Scientist: The surface this antibody Fv covers is a patch of strands and loops on an OmpR/PhoB-type domain-containing protein from Pseudomonadota, where small nonpolar residues lie among arginines and glutamates.

The target is: MGLNPQQLLAFGRFRLDTSRGLLYRDGAPVTLGSRARVLLVLLVERAGEVLSHRELERAVWPRAVDGSNLRAQVIRLRRALDDGEEGRRYIANVARRGYSFVGEVERVSMG

The starting design is: VH: QVQLQQSGADLVRPGASVKLSCTASGFSVKNHYIHWVKQRPEQGLEWIGRIYPYSGSIKYAPKFQDKATLTADTSSNTAYLQLSSLTSEDTAVYYCGRGILITSWGQGTTLTVSS VL: DIVMTQSQKLMSTSVGDRVSITCKASQIVNEFLAWYQQKPGQSPKPLIYLASTRHTGVPDRFTGSGSGTDFTLTINNVQSDDLADYFCLQQGEDPRTFGAGTKLELK

Predicted complex (target, then binder):
């Protein structure tokens, strides 16, 4: 059956529009750079999976560019998500393997 | 209120099959990992496997691959554990758990396999 | 499979004491270590996830520490309500595996 274009991914106080890469916190937009948006969408869509460094790098930087830095993008995401505050964890590092989104995600209809 | 309501205690004969249920309220089973755990006094807690109904992904612990079948029915918001070819070793309490990191547990179902 | 060892099977304590329960993984599990409390006839109650993050509603006197392979659950100011079994669970690799448990009882 067709896609649900009004679907949001919800986790904690956040809502993510995956088609546009737009993030909302308590209904207010959160500014993310284009690289962080791609990274967040991929991690949240595959929540619970360990995504390798190489897989994430290829998705975020499909062509090799100087200055690519996956760790820096993860740090920016963690900051934007208040990761680790109030007992809420979202992005876990899996040493020598990659990252995993560990937040509980609901698929929410916008009506 | 996130809750997992499990089916009641069951007494079954060796060689039979049984299907244990875990009904979710306060969330959609489609959107979450549902785990199953076996508990026996002598052997402790054992992870059976997990199902992620959204993607259809299922994973079993190797010792349960030929014993357990995990399914989910999103219309009834219920996950199921089917156990086949029952023996006395299957006598246990079975729990379902919700989430990537198993943050909520059902109340458990006691299964007794006796001849 | 990753073997989780809780070397202390039984610990005796007094109300008000500080107790440390240990859990050791046979392989690195990073921070994917959870702690659960279980009382007779009840399901496991989540206490700690990702080694050190308390679940909602868990009192501050429960703290988790460690990373990699060596993990500790510390209970400060032990109360009679804390008398239970405590299990660790590694979630860094499937199959997920539990420790055998540590029973906490009063002297």
């Amino acid at each position: 059956m067709g896609l649900n274009p009004q679907q949001l991914l919800a986790f904690g106080r956040f809502r993510l529009d995956t088609s546009r890469g737009l993030l909302y916190r308590d209904g207010a937009p959160v500014t993310l750079g284009s690289r962080a948006r791609v990274l967040l969408v991929l991690l949240v869509e595959r929540a619970g999976e360990v995504l390798s460094h190489r897989e994430l790098e290829r998705a975020v930087w499909p062509r090799a560019v100087d200055g690519s830095n996956l760790r820096a993008q993860v740090i920016r995401l963690r900051r934007a998500l208040d990761d680790g505050e109030e007992g809420r964890r979202y992005i876990a590092n899996v040493a020598r393997r990659g990252y995993s989104f560990v937040g509980e995600v609901e698929r929410v209809s916008m009506g | 209120q996130v809750q997992l309501q499990q089916s009641g205690a069951d007494l079954v004969r060796p060689g039979a099959s049984v299907k244990l249920s875990c009904t979710a309220s306060g969330f959609s089973v489609k959107n979450h990992y549902i785990h199953w755990v076996k508990q026996r006094p002598e052997q402790g807690l054992e992870w059976i496997g997990r199902i992620y109904p959204y993607s259809g992904s299922i994973k079993y612990a190797p010792k349960f691959q030929d014993k357990a079948t995990l399914t989910a029915d999103t219309s009834s918001n219920t996950a199921y554990l089917q156990l086949s070819s029952l023996t006395s070793e299957d006598t246990a309490v079975y729990y379902c758990g919700r989430g990537i990191l198993i943050t909520s547990w059902g109340q458990g179902t006691t299964l007794t396999v006796s001849s | 499979d990753i073997v989780m060892t809780q070397s202390q099977k039984l610990m005796s304590t007094s109300v008000g004491d500080r107790v440390s329960i240990t859990c050791k993984a046979s392989q690195i599990v990073n921070e994917f270590l959870a702690w659960y409390q279980q009382k007779p006839g009840q399901s496991p109650k989540p206490l700690i996830y990702l080694a050190s993050t308390r679940h909602t509603g868990v009192p501050d006197r429960f703290t988790g520490s460690g990373s990699g392979t060596d993990f500790t659950l510390t209970i400060n100011n032990v109360q009679s309500d804390d008398l239970a079994d405590y299990f660790c669970l590694q979630q860094g690799e499937d199959p997920r595996t539990f420790g055998a448990g540590t029973k906490l009882e009063l002297k």

How do they meet?

Colleague: I'll mark the binder's heavy and light chains H: and L:, leave target residues unprefixed, and number each chain sequentially rather than by an antibody scheme. The heavy chain covers A47, G48 and the stretch from V102 to R107, while the light chain covers G87, R89, A92, V94 and A95. All structures and binding effects here are computed, with no experimental measurement behind them.

Scientist: The first trial is H:Y54E, in CDR-H2. What happens?

Colleague: Predicted affinity decreases sharply. The tyrosine lies against R107 and hydrogen-bonds to it. Glutamate might seem a natural partner for arginine, but the variant has no reliably modeled pose, so losing the ring is only a possible cause.

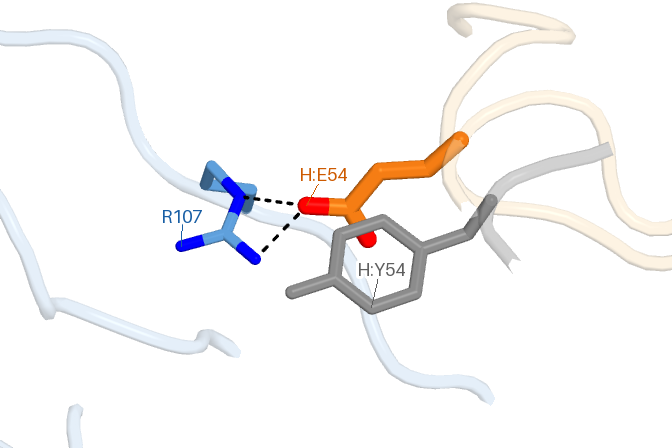
H:Y54E beside target R107, with the old side chain gray, the new one orange and target residues blue. In every panel, a dashed line is a polar contact in that particular model; some don't hold up in repeat predictions, and the text doesn't count them.

Scientist: What about H:H32Y, in CDR-H1?

Colleague: The predicted effect is strongly negative. Histidine hydrogen-bonds to both E104 and E106. The longer tyrosine may not fit between these carboxylates, though its placement is uncertain.

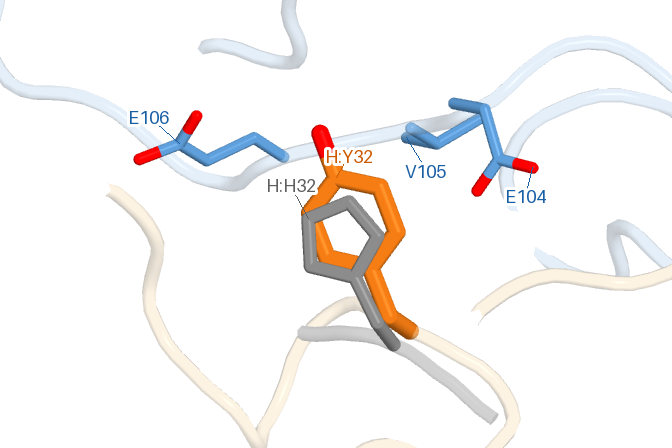
H:H32Y with target E104, V105 and E106.

Scientist: And next door, H:N31D?

Colleague: Predicted affinity increases greatly, making this the current lead. Asparagine hydrogen-bonds to E106 and rests against E106 and R107. Aspartate gives up that hydrogen bond but stays against E106 and forms a salt bridge with R107. The gain probably comes from adding a complementary charge with almost no change in shape.

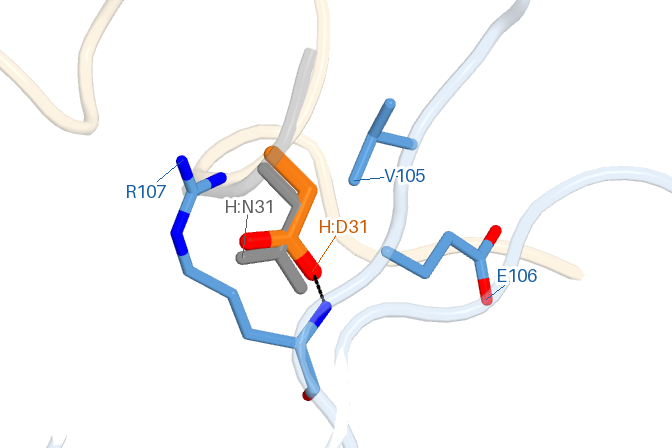
H:N31D with target V105, E106 and R107.

Scientist: With H:D31 carried forward, how does L:L50R fare?

Colleague: It brings a large decrease in predicted affinity. This CDR-L2 leucine sits against R89. No dependable pose emerges for the variant, but replacing a nonpolar support with another positive charge plausibly repels the target arginine.

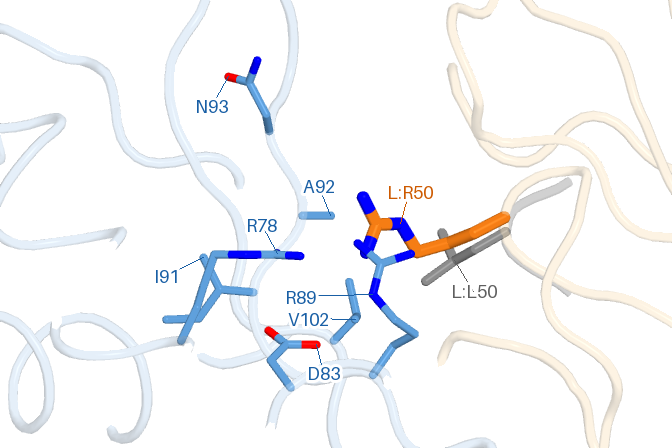
L:L50R overlaid on the earlier pose, with target residues including D83, R89 and A92.

Scientist: What does the pair H:H32K/H:Y33N do?

Colleague: Together they have a strongly negative predicted effect. In the current lead, H:H32 nestles against E104 and E106 and bonds to both, while H:Y33 covers G48. Although lysine's charge suits the glutamates, the variant cannot be placed with confidence, and this trial cannot divide the blame.

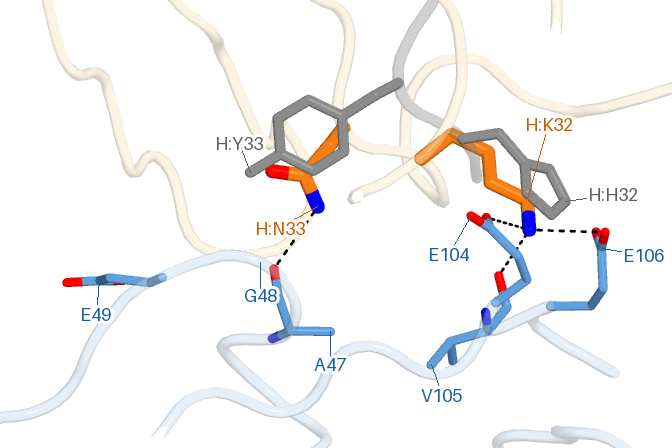
H:H32K/H:Y33N with target A47 to E49 and E104 to E106.

Scientist: Turning to CDR-H3, what about H:L101W?

Colleague: Predicted affinity decreases steeply. Leucine makes a hydrophobic contact with V102. Tryptophan is also hydrophobic but may be too bulky here; there is no trustworthy pose to confirm that.

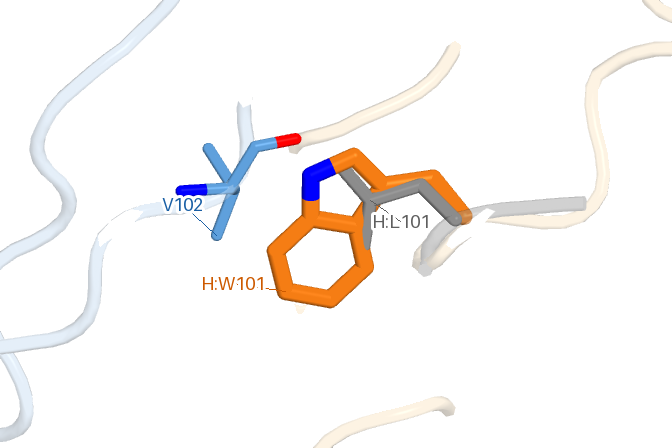
H:L101W overlaid on the earlier pose, beside target V102.

Scientist: And H:D31R?

Colleague: The predicted effect is negative, and large. The change removes the aspartate that touches E106 and pairs with R107. The new geometry is unresolved, but a long, positive side chain could crowd the site and repel R107.

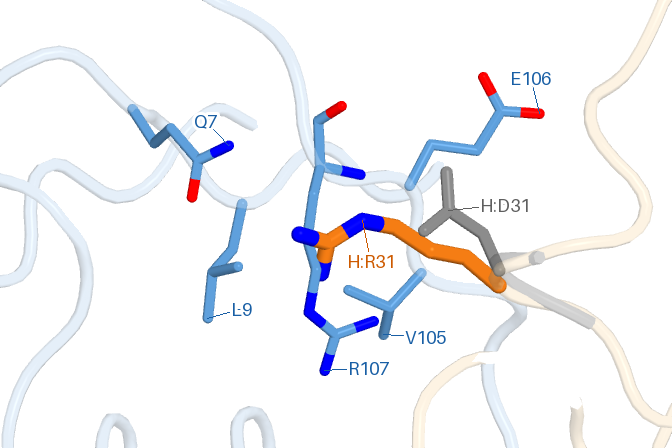
H:D31R overlaid on the earlier pose, with target residues including E106 and R107.

Scientist: How about H:G99V/H:L101G, both in CDR-H3?

Colleague: Predicted affinity decreases greatly. H:G99 only grazes E104, and H:L101 supplies the contact with V102. Adding bulk at one site, stripping it from the other, or reshaping the loop could each matter. The modeled complex is too uncertain to say which.

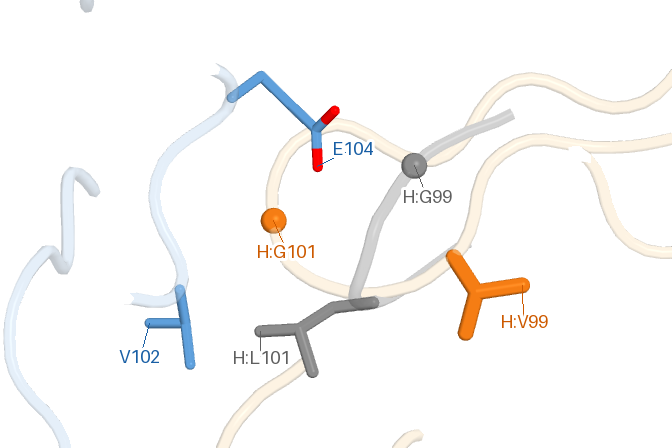
H:G99V/H:L101G overlaid on the earlier pose, with target V102 and E104.

Scientist: What if only the glycine changes, as in H:G99H?

Colleague: That has a strongly negative predicted effect too, and no convincing pose. Glycine's faint contact with E104 hardly explains it. I infer that the loop needs its small size or backbone freedom, which would also fit the valine result.

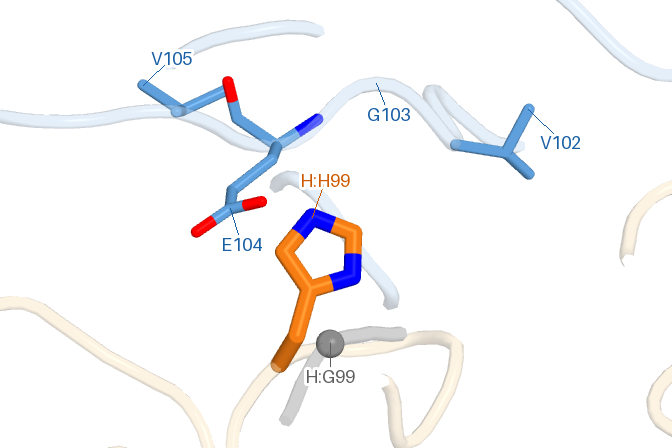
H:G99H with target V102 to V105.

Scientist: Back in CDR-H2, what does H:Y54D give?

Colleague: A decrease in predicted affinity. Aspartate trades the ring's packing against R107 for a salt bridge. However, H:Y52 loses its hydrogen bond to R107, and the positive H:K30 now lies near that arginine. The new charge pair apparently fails to cover those costs.

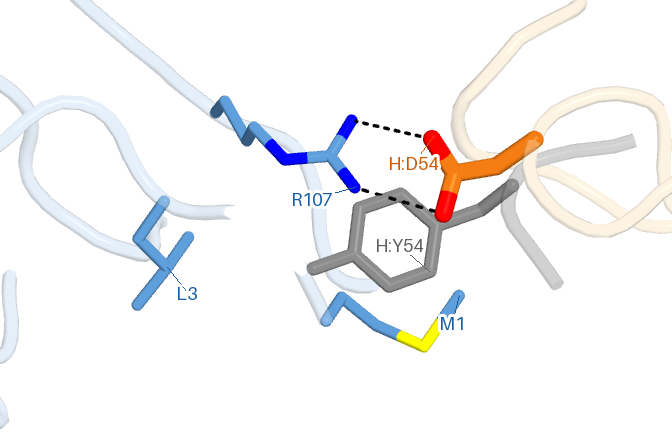
H:Y54D with target M1, L3 and R107.

Scientist: And H:Y33N by itself?

Colleague: Predicted affinity decreases sharply. Tyrosine lies over G48, whereas asparagine finds no lasting contact. Hydrogen bonds also disappear between H:H32 and E106 and between L:Y49 and the R89 backbone. Glycine leaves the target backbone open to a flat ring, and that fit may steady the wider interface.

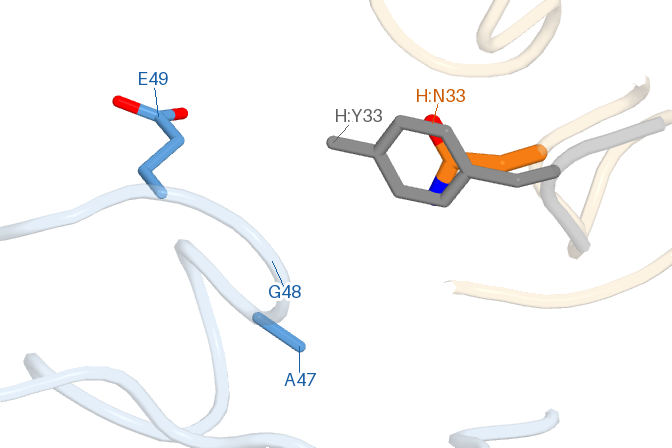
H:Y33N with target A47, G48 and E49.

Scientist: In CDR-L1, how does L:E31Y turn out?

Colleague: Its predicted effect is strongly negative. Glutamate forms a salt bridge with R89 that neutral tyrosine cannot reproduce. That loss is a likely cause, although the variant's own contacts are uncertain.

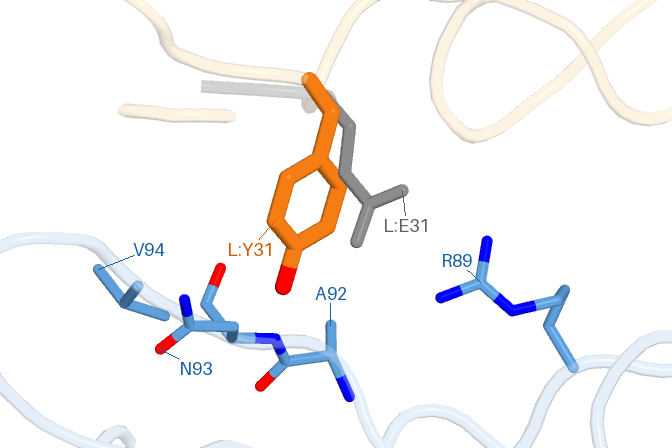
L:E31Y overlaid on the earlier pose, with target R89 and A92 to V94.

Scientist: What about L:N30S, beside it?

Colleague: Predicted affinity increases, so L:S30 joins H:D31 in the current lead. Asparagine touches V94 and hydrogen-bonds to the A95 backbone, and serine keeps only the hydrogen bond. A smaller polar group may make that bond more comfortably, but the contacts alone don't explain the gain.

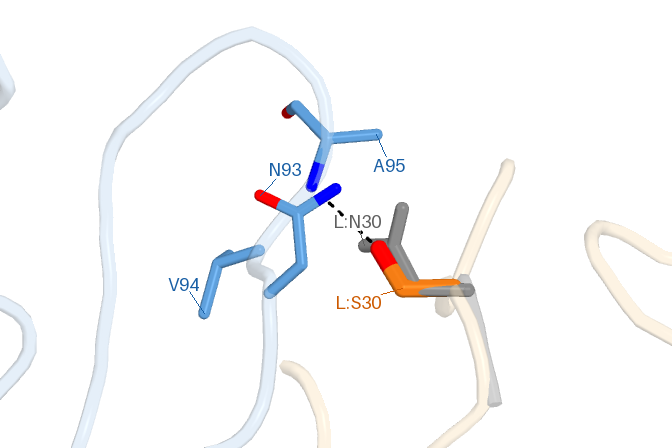
L:N30S with target N93, V94 and A95.

Scientist: On that background, what does H:Y54M do?

Colleague: The predicted effect is negative. Tyrosine here rests against both M1 and R107, while methionine merely brushes R107. With glutamate and aspartate also falling short, the broad aromatic face seems to be what this position needs.

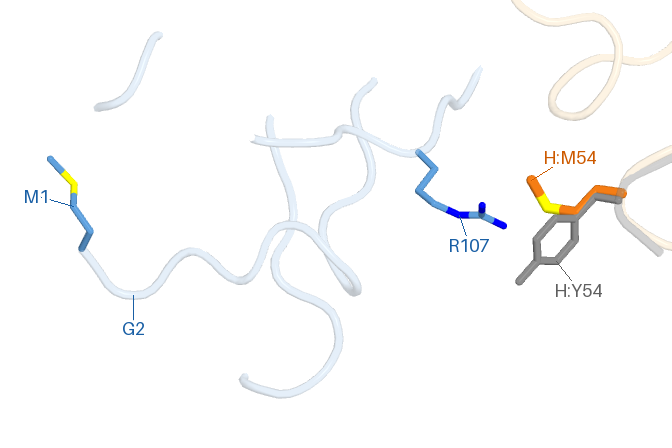
H:Y54M with target M1, G2 and R107.

Scientist: And H:D31Y?

Colleague: Predicted affinity decreases. In the current lead, aspartate contacts E106 and holds R107 through a salt bridge and a hydrogen bond to its backbone. Tyrosine simply leans on R107. H:S28 gains hydrogen bonds to E106, and H:R98 gains contact with E104, but these apparently don't compensate. Aspartate's advantage over asparagine, arginine and tyrosine suggests a preference for a compact acid.

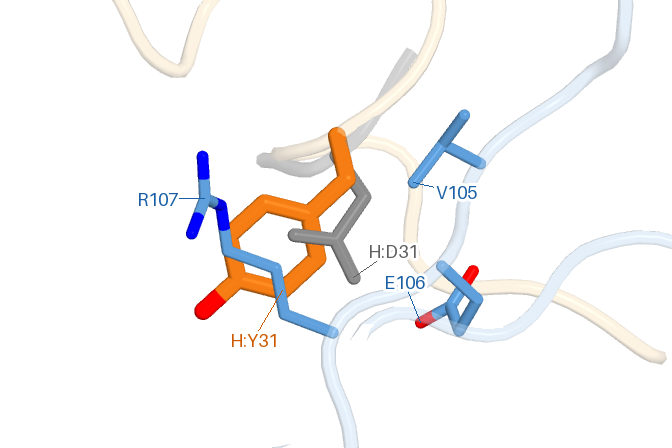
H:D31Y with target V105, E106 and R107.

Scientist: What happens with a change on each chain, H:K30R/L:G92L?

Colleague: The predicted effect is positive, and both enter the current lead. In CDR-H1, lysine has no consistent target contact, whereas arginine hydrogen-bonds to the R107 backbone. In CDR-L3, glycine scarcely reaches R97, whereas leucine settles against the nonpolar V94. Its neighbor L:E93 also gains a salt bridge with R97. Any of these could help, and neither change is tested alone.

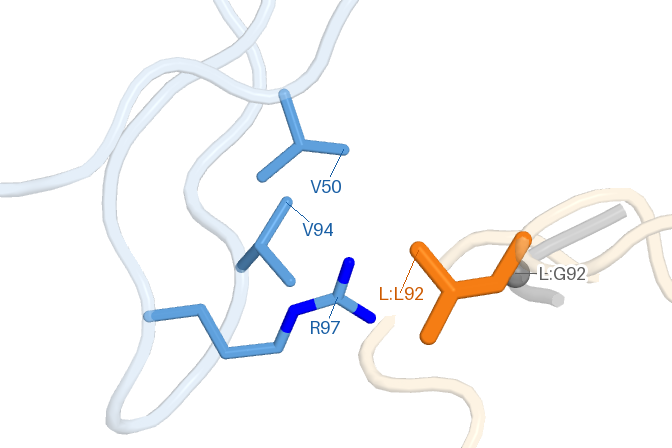
The L:G92L change with target V50, V94 and R97.

Scientist: How about H:F27H, in CDR-H1?

Colleague: Predicted affinity is essentially unchanged, so the current lead keeps phenylalanine. That residue only skims E106, while histidine packs against it and adds a hydrogen bond. The cost of taking polar groups out of water may cancel the benefit.

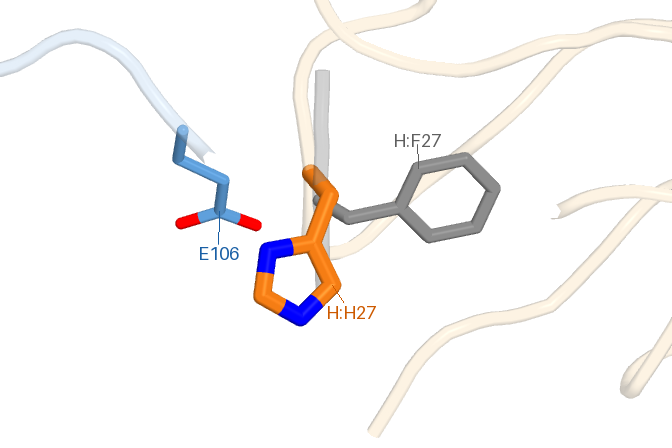
H:F27H beside target E106.

Scientist: Which design comes out best overall?

Colleague: The one carrying H:K30R/H:N31D/L:N30S/L:G92L. Its predicted affinity is far above the starting design's, and its interface is modeled with confidence.

Its sequence is: VH: QVQLQQSGADLVRPGASVKLSCTASGFSVRDHYIHWVKQRPEQGLEWIGRIYPYSGSIKYAPKFQDKATLTADTSSNTAYLQLSSLTSEDTAVYYCGRGILITSWGQGTTLTVSS VL: DIVMTQSQKLMSTSVGDRVSITCKASQIVSEFLAWYQQKPGQSPKPLIYLASTRHTGVPDRFTGSGSGTDFTLTINNVQSDDLADYFCLQQLEDPRTFGAGTKLELK

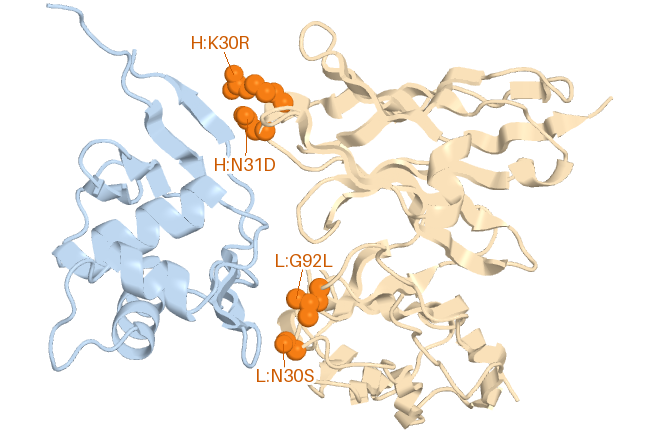
The whole final complex, with the target pale blue, the binder pale orange and side chains that differ from the start as orange spheres.

Scientist: So what does this target want from a binder?

Colleague: Around R107, the predictions favor a short acid at H:D31, an aromatic ring at H:Y54 and a hydrogen bond from H:Y52. In the final model, H:D31 touches E106 and bonds to the R107 backbone without the earlier salt bridge, so its value may go beyond charge pairing. Histidine at H:H32 suits E104 and E106. The H:Y33 ring is worth keeping, though its G48 contact is not evident in the final model. CDR-H3 does best with glycine at H:G99 and aliphatic side chains against V102, from H:L101 and the unvaried H:I100.

On the light chain, the predictions favor meeting R89 with the acidic L:E31 and packing from L:Y49, L:L50 and L:T53. They also favor a small polar L:S30 at the A95 backbone. L:F32 and L:L92 cover V94 with nonpolar surface while L:E93 pairs with R97, although L:L92 and H:R30 are supported only as a pair.

They argue against positive charge at H:31 or L:50, added bulk at the tested CDR-H3 sites, and trading a well-seated ring for a salt bridge at the expense of neighboring contacts.